Side-chain swaps in a nanobody against a FAS1 domain-containing protein

The starting design was a nanobody (VHH) modelled against a largely helical surface of a FAS1 domain-containing protein. All structures and binding effects here are computed estimates that only experiments could confirm. Residues are numbered sequentially along each chain, without an antibody numbering scheme.

Target: MPGIRTAKFAALLAGGVLALTLGACGDTVSSGRTGSPSTAEPTVPTAASAPEQPFGPACPAEAGRGGAGSDPVVTAASHIPQLSILVAAIGTAGLANTLDSAQAVTLFAPTDDAFAKLSEPELAALLADRDELARVVAYHVVPRRVAPTALAGAHPTLQGGDLVVTGAVDDFTVNGGAQVVCGDIGTANATVYLVDTLLVPPAR

Starting nanobody: QVQLQESGGGLVQPGGSLRLSCAASGDISGIILMGWYRQSPGKQRELVATITSSGFTHHVYSVKGRFTISRENAKNAWYLQMNSLKPEDTGVYYCHANRLRRPLSWGQGTQVTVSS

Here is the predicted structure of the unmutated complex.
Amino acid sequence: MPGIRTAKFAALLAGGVLALTLGACGDTVSSGRTGSPSTAEPTVPTAASAPEQPFGPACPAEAGRGGAGSDPVVTAASHIPQLSILVAAIGTAGLANTLDSAQAVTLFAPTDDAFAKLSEPELAALLADRDELARVVAYHVVPRRVAPTALAGAHPTLQGGDLVVTGAVDDFTVNGGAQVVCGDIGTANATVYLVDTLLVPPAR
Amino acid sequence: QVQLQESGGGLVQPGGSLRLSCAASGDISGIILMGWYRQSPGKQRELVATITSSGFTHHVYSVKGRFTISRENAKNAWYLQMNSLKPEDTGVYYCHANRLRRPLSWGQGTQVTVSS
Repeated sequence: MPGIRTAKFAALLAGGVLALTLGACGDTVSSGRTGSPSTAEPTVPTAASAPEQPFGPACPAEAGRGGAGSDPVVTAASHIPQLSILVAAIGTAGLANTLDSAQAVTLFAPTDDAFAKLSEPELAALLADRDELARVVAYHVVPRRVAPTALAGAHPTLQGGDLVVTGAVDDFTVNGGAQVVCGDIGTANATVYLVDTLLVPPAR
Repeated sequence: QVQLQESGGGLVQPGGSLRLSCAASGDISGIILMGWYRQSPGKQRELVATITSSGFTHHVYSVKGRFTISRENAKNAWYLQMNSLKPEDTGVYYCHANRLRRPLSWGQGTQVTVSS
């Protein structure tokens, strides 16, 4: 039972309703009954609970299409060519089924450009070390859905360390250095935020 | 620039096999990831399989156990062996190459049609 009734209407300007203009004396009787259960809601839209559109300066066209609500997170990521290294990394780490089967996760997804900030030998070494790759991938996963309105703050990851997100609205930075370049991509079991920098777990 | 050319597509009955080939030429230095995407009618292009420069492979769940990616470094080529084909595998298959700090490189596509 959602307690959503309060959100409904502070912002509504005048669905033709309480706007009293001066000069017209039409004072009215407020018939103090709550007679109408269906207070006519205007047309307008805005159930903010579902991700309507991703936000950010670099959202791929694929992020807004393709059954995002019907595909689990790794399967959905496989439709985004800018995530090709991440999908390969998740598969090599052996985590694809785990993430696609999870009830709810948030994925901070480094783009191929984020991986490009590593040198070629560094990236090759990471992709060759399955155990370290699994640790790094797990650090990009928060084991619950986190909406943009709750994104700022500290979030424990599947790896165990925290991610610290600063910012608000549509401008977020992770760990002080990774920019969210496209956020709130919805999948069947996940919310995805694309980041421009690989997130490095704390040293062991 | 790198140029990619696919071959090996065709029409096949369910249960059949095809082998796709991708030949790379041009500036092939720095390729760190090679792979195959496909685009089925009415759907987005999706990843099918990848192989890293270190030789690690990944196959998406829908093709795991049926498709095998491999590469042949001496020919600058990689391959997708597709067995036990199903109608849902129908689509245009694109090879791709990822070089760091460069746009993704794509081939022109080869049609695979699986129909009874």

The binder's I32 and L33 in CDR1 lay against a patch including target I85, A88 and L123. CDR2 reached target V87, T92 and A128, while CDR3 ran from target P81 to E120. Framework L47 made a backbone hydrogen bond with target S78. Each variant was built on and compared with the best design so far, called the baseline.

The first variant paired T50R in CDR2 with R101Y in CDR3, and predicted affinity fell sharply. T50 had only grazed target A88, while R101 had hydrogen-bonded to the backbone of target A116 and L118. The variant had no reliable pose. Crowding at 50 or lost bonds at 101 could be responsible, but the two cannot be separated.

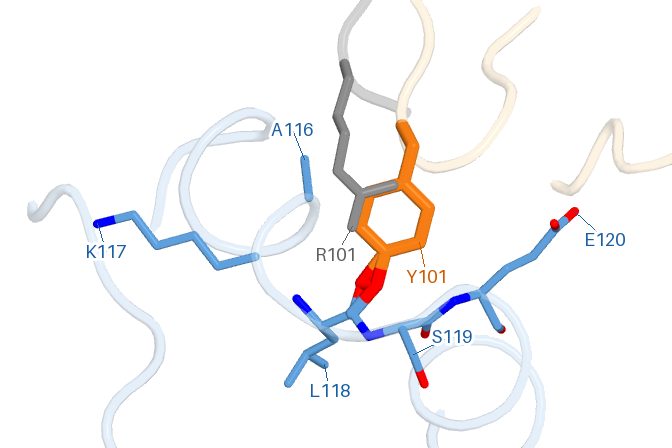
R101Y beside target A116, K117 and L118, with the old side chain gray, the new one orange and the target blue. In every panel, a dashed line is a polar contact in that particular model; the description keeps to bonds found in a majority of the models.

L100K in CDR3, placed in the baseline, seemed highly unfavorable to predicted binding. Leucine had rested against target A116, E120 and L123, and with lysine no convincing complex emerged. Despite the nearby glutamate, a long, charged side chain probably suited this partly nonpolar spot poorly.

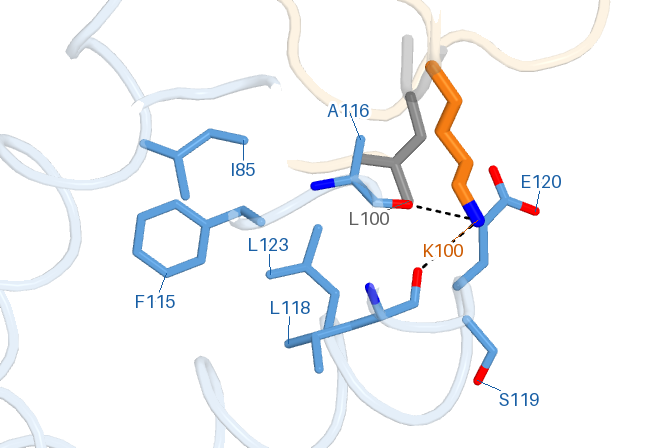
L100K near target A116, E120 and L123.

Benchmarked against the baseline, the L104K variant ranked higher for predicted binding. This CDR3 leucine had touched target P81, whereas lysine formed a salt bridge with target D112. Binder T50 also gained contact with target A88. Here the positive charge found an acidic partner, a likely source of the gain. L104K joined the baseline.

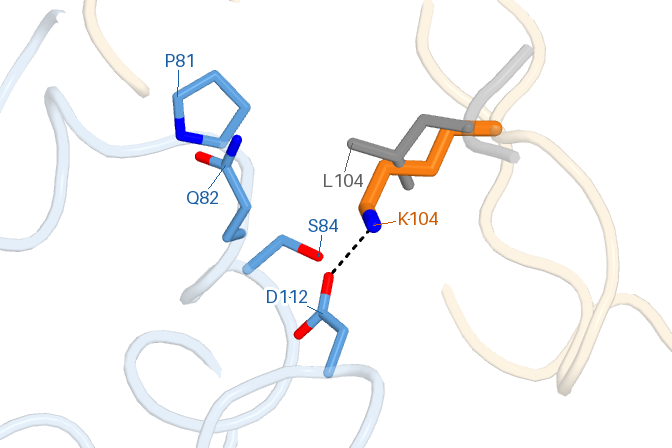
L104K with target P81, S84 and D112.

As a result of F56I in CDR2, predicted affinity decreased. Phenylalanine had spanned target T92, A128 and R130, but isoleucine reached only T92, and binder S54 lost target A128. The smaller side chain apparently covered too little of this surface.

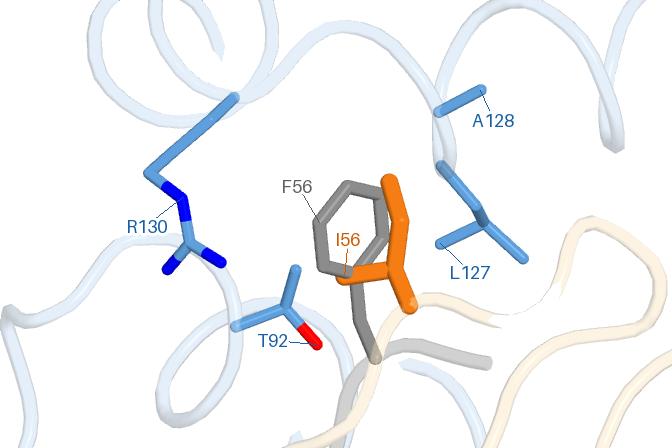
F56I near target T92, A128 and R130.

L33Q in CDR1 appeared very damaging to modelled binding. Leucine had nestled against target S84, I85 and A88, and glutamine left the pose unresolved. Burying a polar amide against this mostly nonpolar stretch of helix was probably costly.

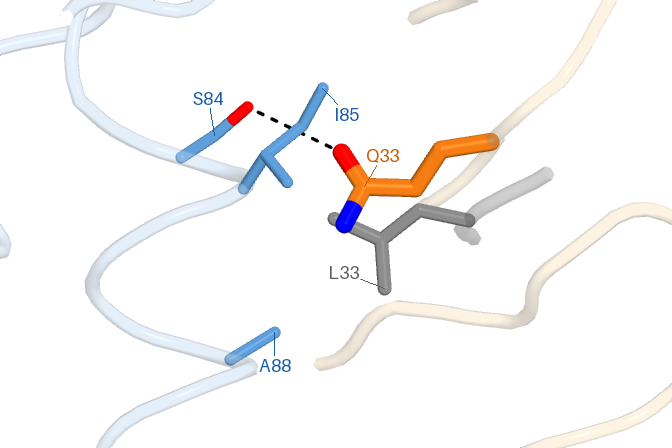
L33Q beside target S84, I85 and A88.

The variant combining F56I and L100A ranked above the baseline for predicted binding. I56 touched target T92 and A128, and A100 kept only target E120 of leucine's contacts. Elsewhere, binder Y37 gained target P81 and S84, and binder T52 gained target L127, while binder I32, L33 and S54 each lost a contact. Since F56I alone had hurt this same baseline, L100A was the likely benefit, perhaps because a small side chain let the nanobody settle differently. Both swaps were carried forward.

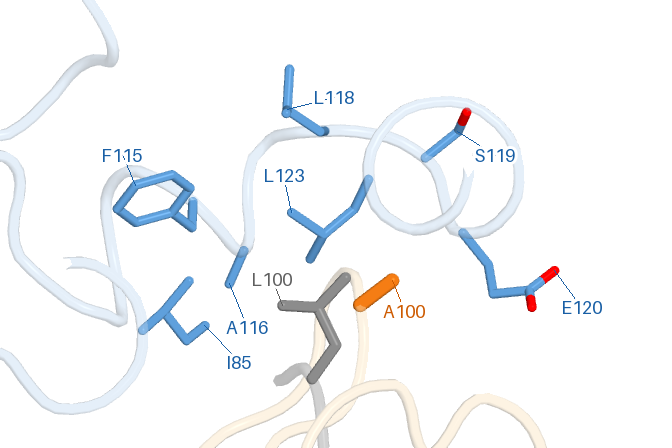
L100A near target A116, E120 and L123.

With I56W, predicted affinity increased. Tryptophan kept target T92 and A128, added R130 and hydrogen-bonded to the A128 backbone. Binder S54 regained target A128, although binder T52 and H58 each gave up a contact. A broad ring with a hydrogen-bond donor seemed to suit this site, consistent with the earlier cost of removing phenylalanine. W56 entered the baseline.

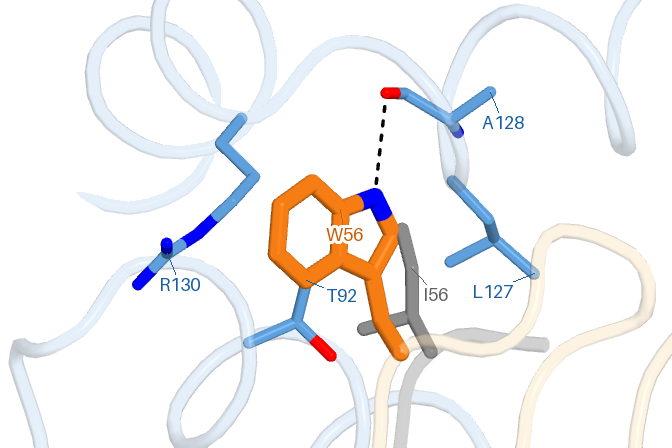
I56W with target T92, A128 and R130.

H58N in CDR2 seemed inconsequential for predicted binding. Histidine had lain against target V87 and G91, and asparagine retained only G91, suggesting that this V87 contact contributed little. The baseline kept histidine.

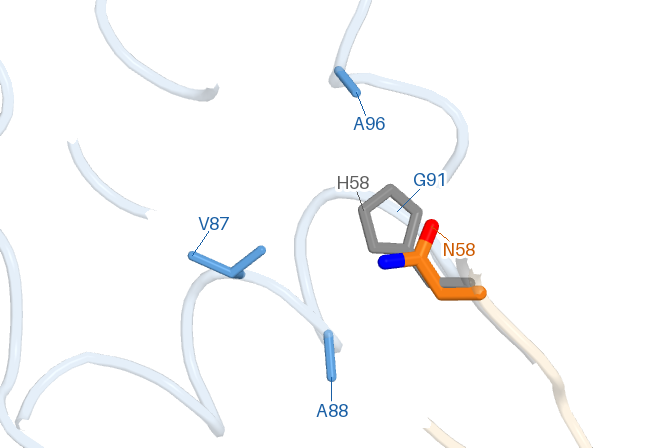
H58N near target V87 and G91.

The R102G variant ranked far below the baseline for predicted binding. This CDR3 arginine had merely brushed target A116, and glycine made no lasting contact. Binder R101 and K104 picked up interactions, but binder Y37 lost target P81 and S84, and binder H58 lost target V87. The position's own contacts do not explain the drop; glycine may have loosened the loop.

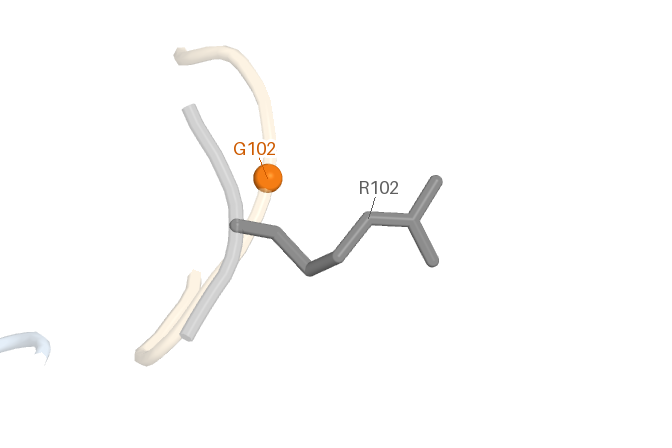
R102G, with no target residue close enough to be drawn.

When W56I and R102G were made together, predicted affinity decreased. Isoleucine lost the ring's contact with target R130 and its bond to the A128 backbone, while G102 again had no steady partner. The decline was milder than with R102G alone, so the effects did not simply add.

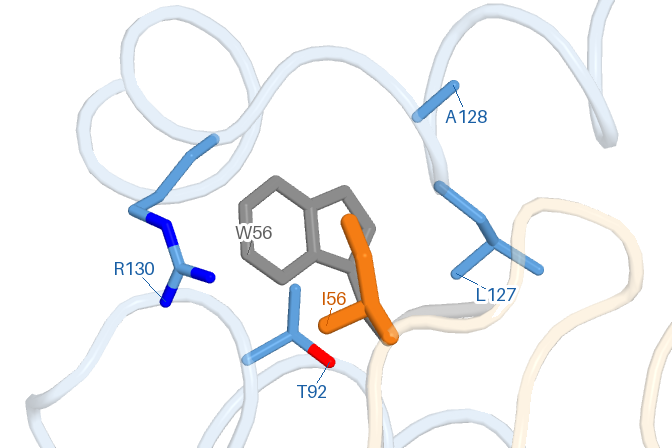
W56I beside target T92, A128 and R130.

I32L in CDR1 looked strongly unfavorable to predicted binding. Both side chains touched target L123 and A124, so the contacts offer no explanation. Isoleucine branches closer to the backbone, which may have mattered for fit or loop shape.

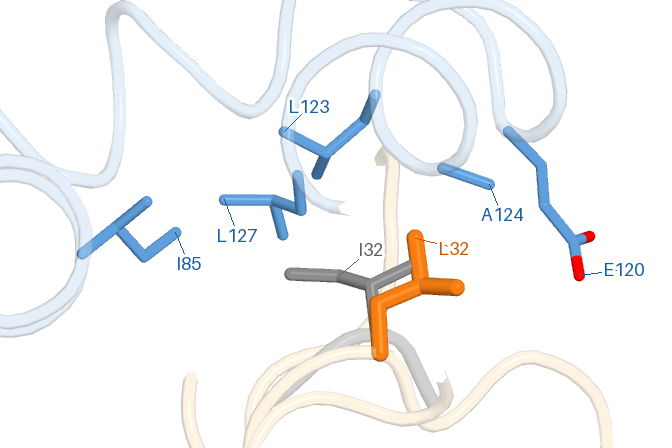
I32L near target L123 and A124.

Against the baseline, the R101L variant ranked much lower for predicted binding. R101 had made a backbone-to-backbone hydrogen bond with target A116, bonded to the K117 backbone and leaned on S119. With leucine, the nanobody could not be placed with confidence. A nonpolar side chain cannot donate hydrogen bonds to exposed backbone oxygens, which plausibly explains the loss.

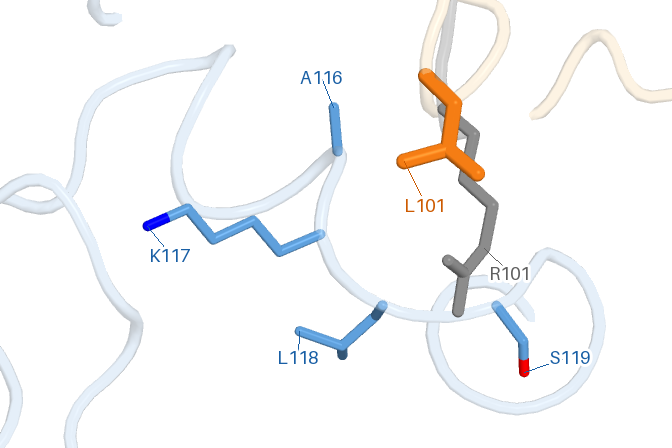
R101L, laid onto the earlier design's pose, beside target A116, K117 and S119.

As a result of H96R in CDR3, predicted affinity dropped steeply. Histidine had made only glancing contact with target S84, yet arginine gave no dependable pose. The longer, charged side chain may have crowded the interface or disturbed the base of the loop.

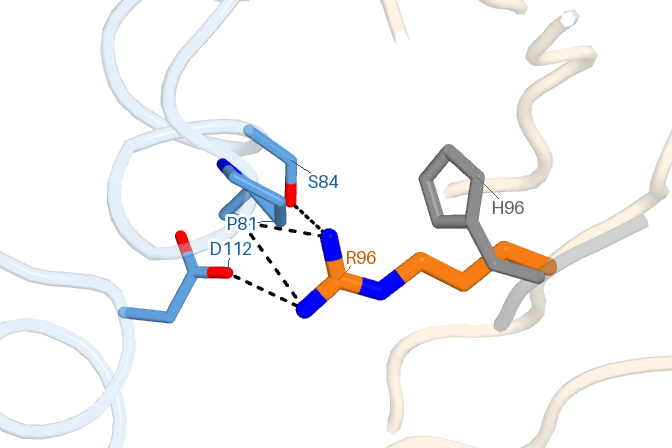
H96R near target P81, S84 and D112.

L33A appeared highly detrimental to modelled binding. Alanine kept target I85 but no longer reached A88, and binder K104 lost its hydrogen bonds to target S84 and the P81 backbone. A methyl group was presumably too small to fill the space.

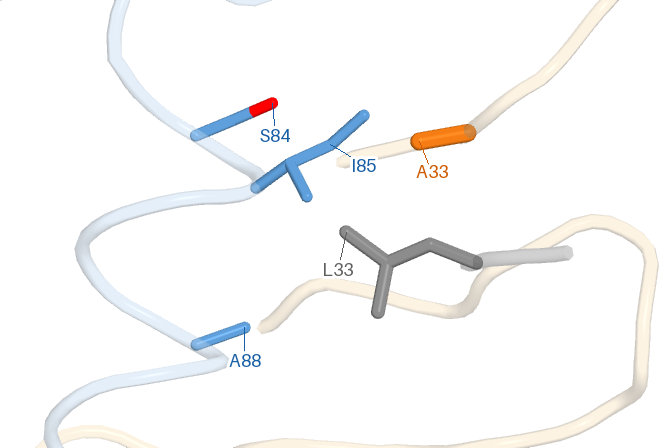
L33A with target S84, I85 and A88.

The L33I variant ranked far beneath the baseline for predicted binding. Isoleucine retained target I85 and A88 and even added L127, but binder K104 lost its bond to target S84. Size and hydrophobicity were unchanged, which suggests that leucine's particular shape mattered.

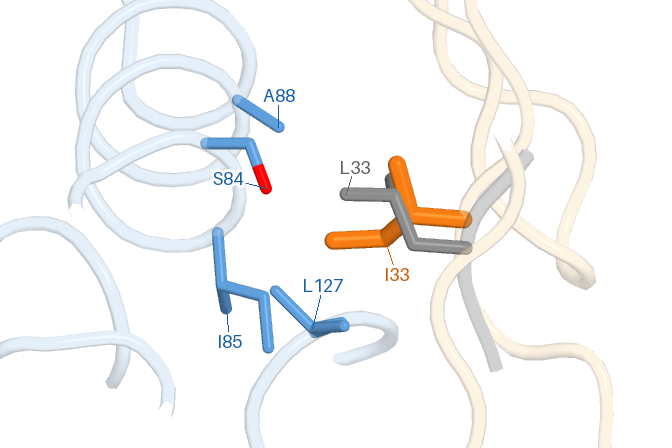
L33I with target I85, A88 and L127.

With R101Q and K104T together, predicted affinity fell heavily. Q101 only skimmed target A116 and L118, without the earlier backbone bonds. T104 had no stable contact, forfeiting the salt bridge to target D112 and the bonds to P81 and S84. Binder H58 also lost target V87. Both shorter, neutral side chains gave up polar anchors, so neither can take the blame alone.

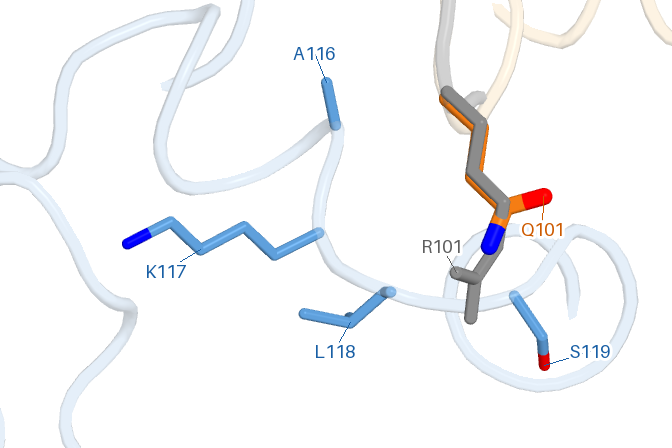
R101Q near target A116, K117 and L118.

The pairing of L33E and H58F seemed very unfavorable to predicted binding. Glutamate made only faint contact with target S84, I85 and A88, while phenylalanine kept target V87 and G91 and added A96. Given the other results at 33, a charge facing that nonpolar patch was the likelier cause, although H58F was never tested alone.

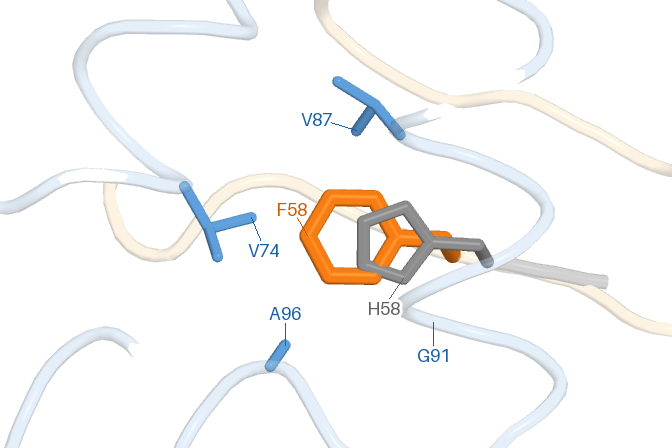
H58F beside target V87, G91 and A96.

The best design overall carried F56W, L100A and L104K. It ranked far above the start for predicted binding, with a confidently modelled interface.

Final nanobody: QVQLQESGGGLVQPGGSLRLSCAASGDISGIILMGWYRQSPGKQRELVATITSSGWTHHVYSVKGRFTISRENAKNAWYLQMNSLKPEDTGVYYCHANRARRPKSWGQGTQVTVSS

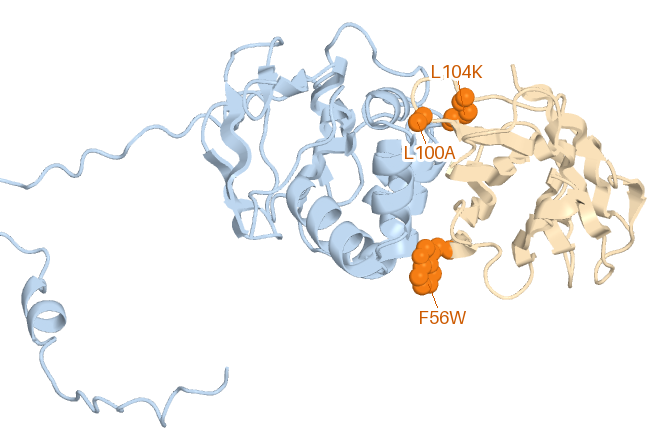
The final complex, with the target pale blue, the binder pale orange and the side chains that differ from the start as orange spheres.

For this target, the predictions favor a closely fitted nonpolar center: binder leucine at 33 against target I85 and A88, and isoleucine at 32 against target L123 and A124. Beside it, they favor a large aromatic at binder 56, with tryptophan covering target T92, A128 and R130, and a small alanine at binder 100. Polar anchoring is best supplied by arginine at binder 101, facing the target backbone around A116 and K117, and lysine at binder 104, paired with target D112. Binder 58 accepts histidine or asparagine.

The predictions argue against polar or smaller residues at binder 33, changes of branching at 32 or 33, lysine at 100 and leucine at 101. They also favor retaining binder H96 and R102, where arginine and glycine respectively were costly even though the original residues had little direct contact with the target.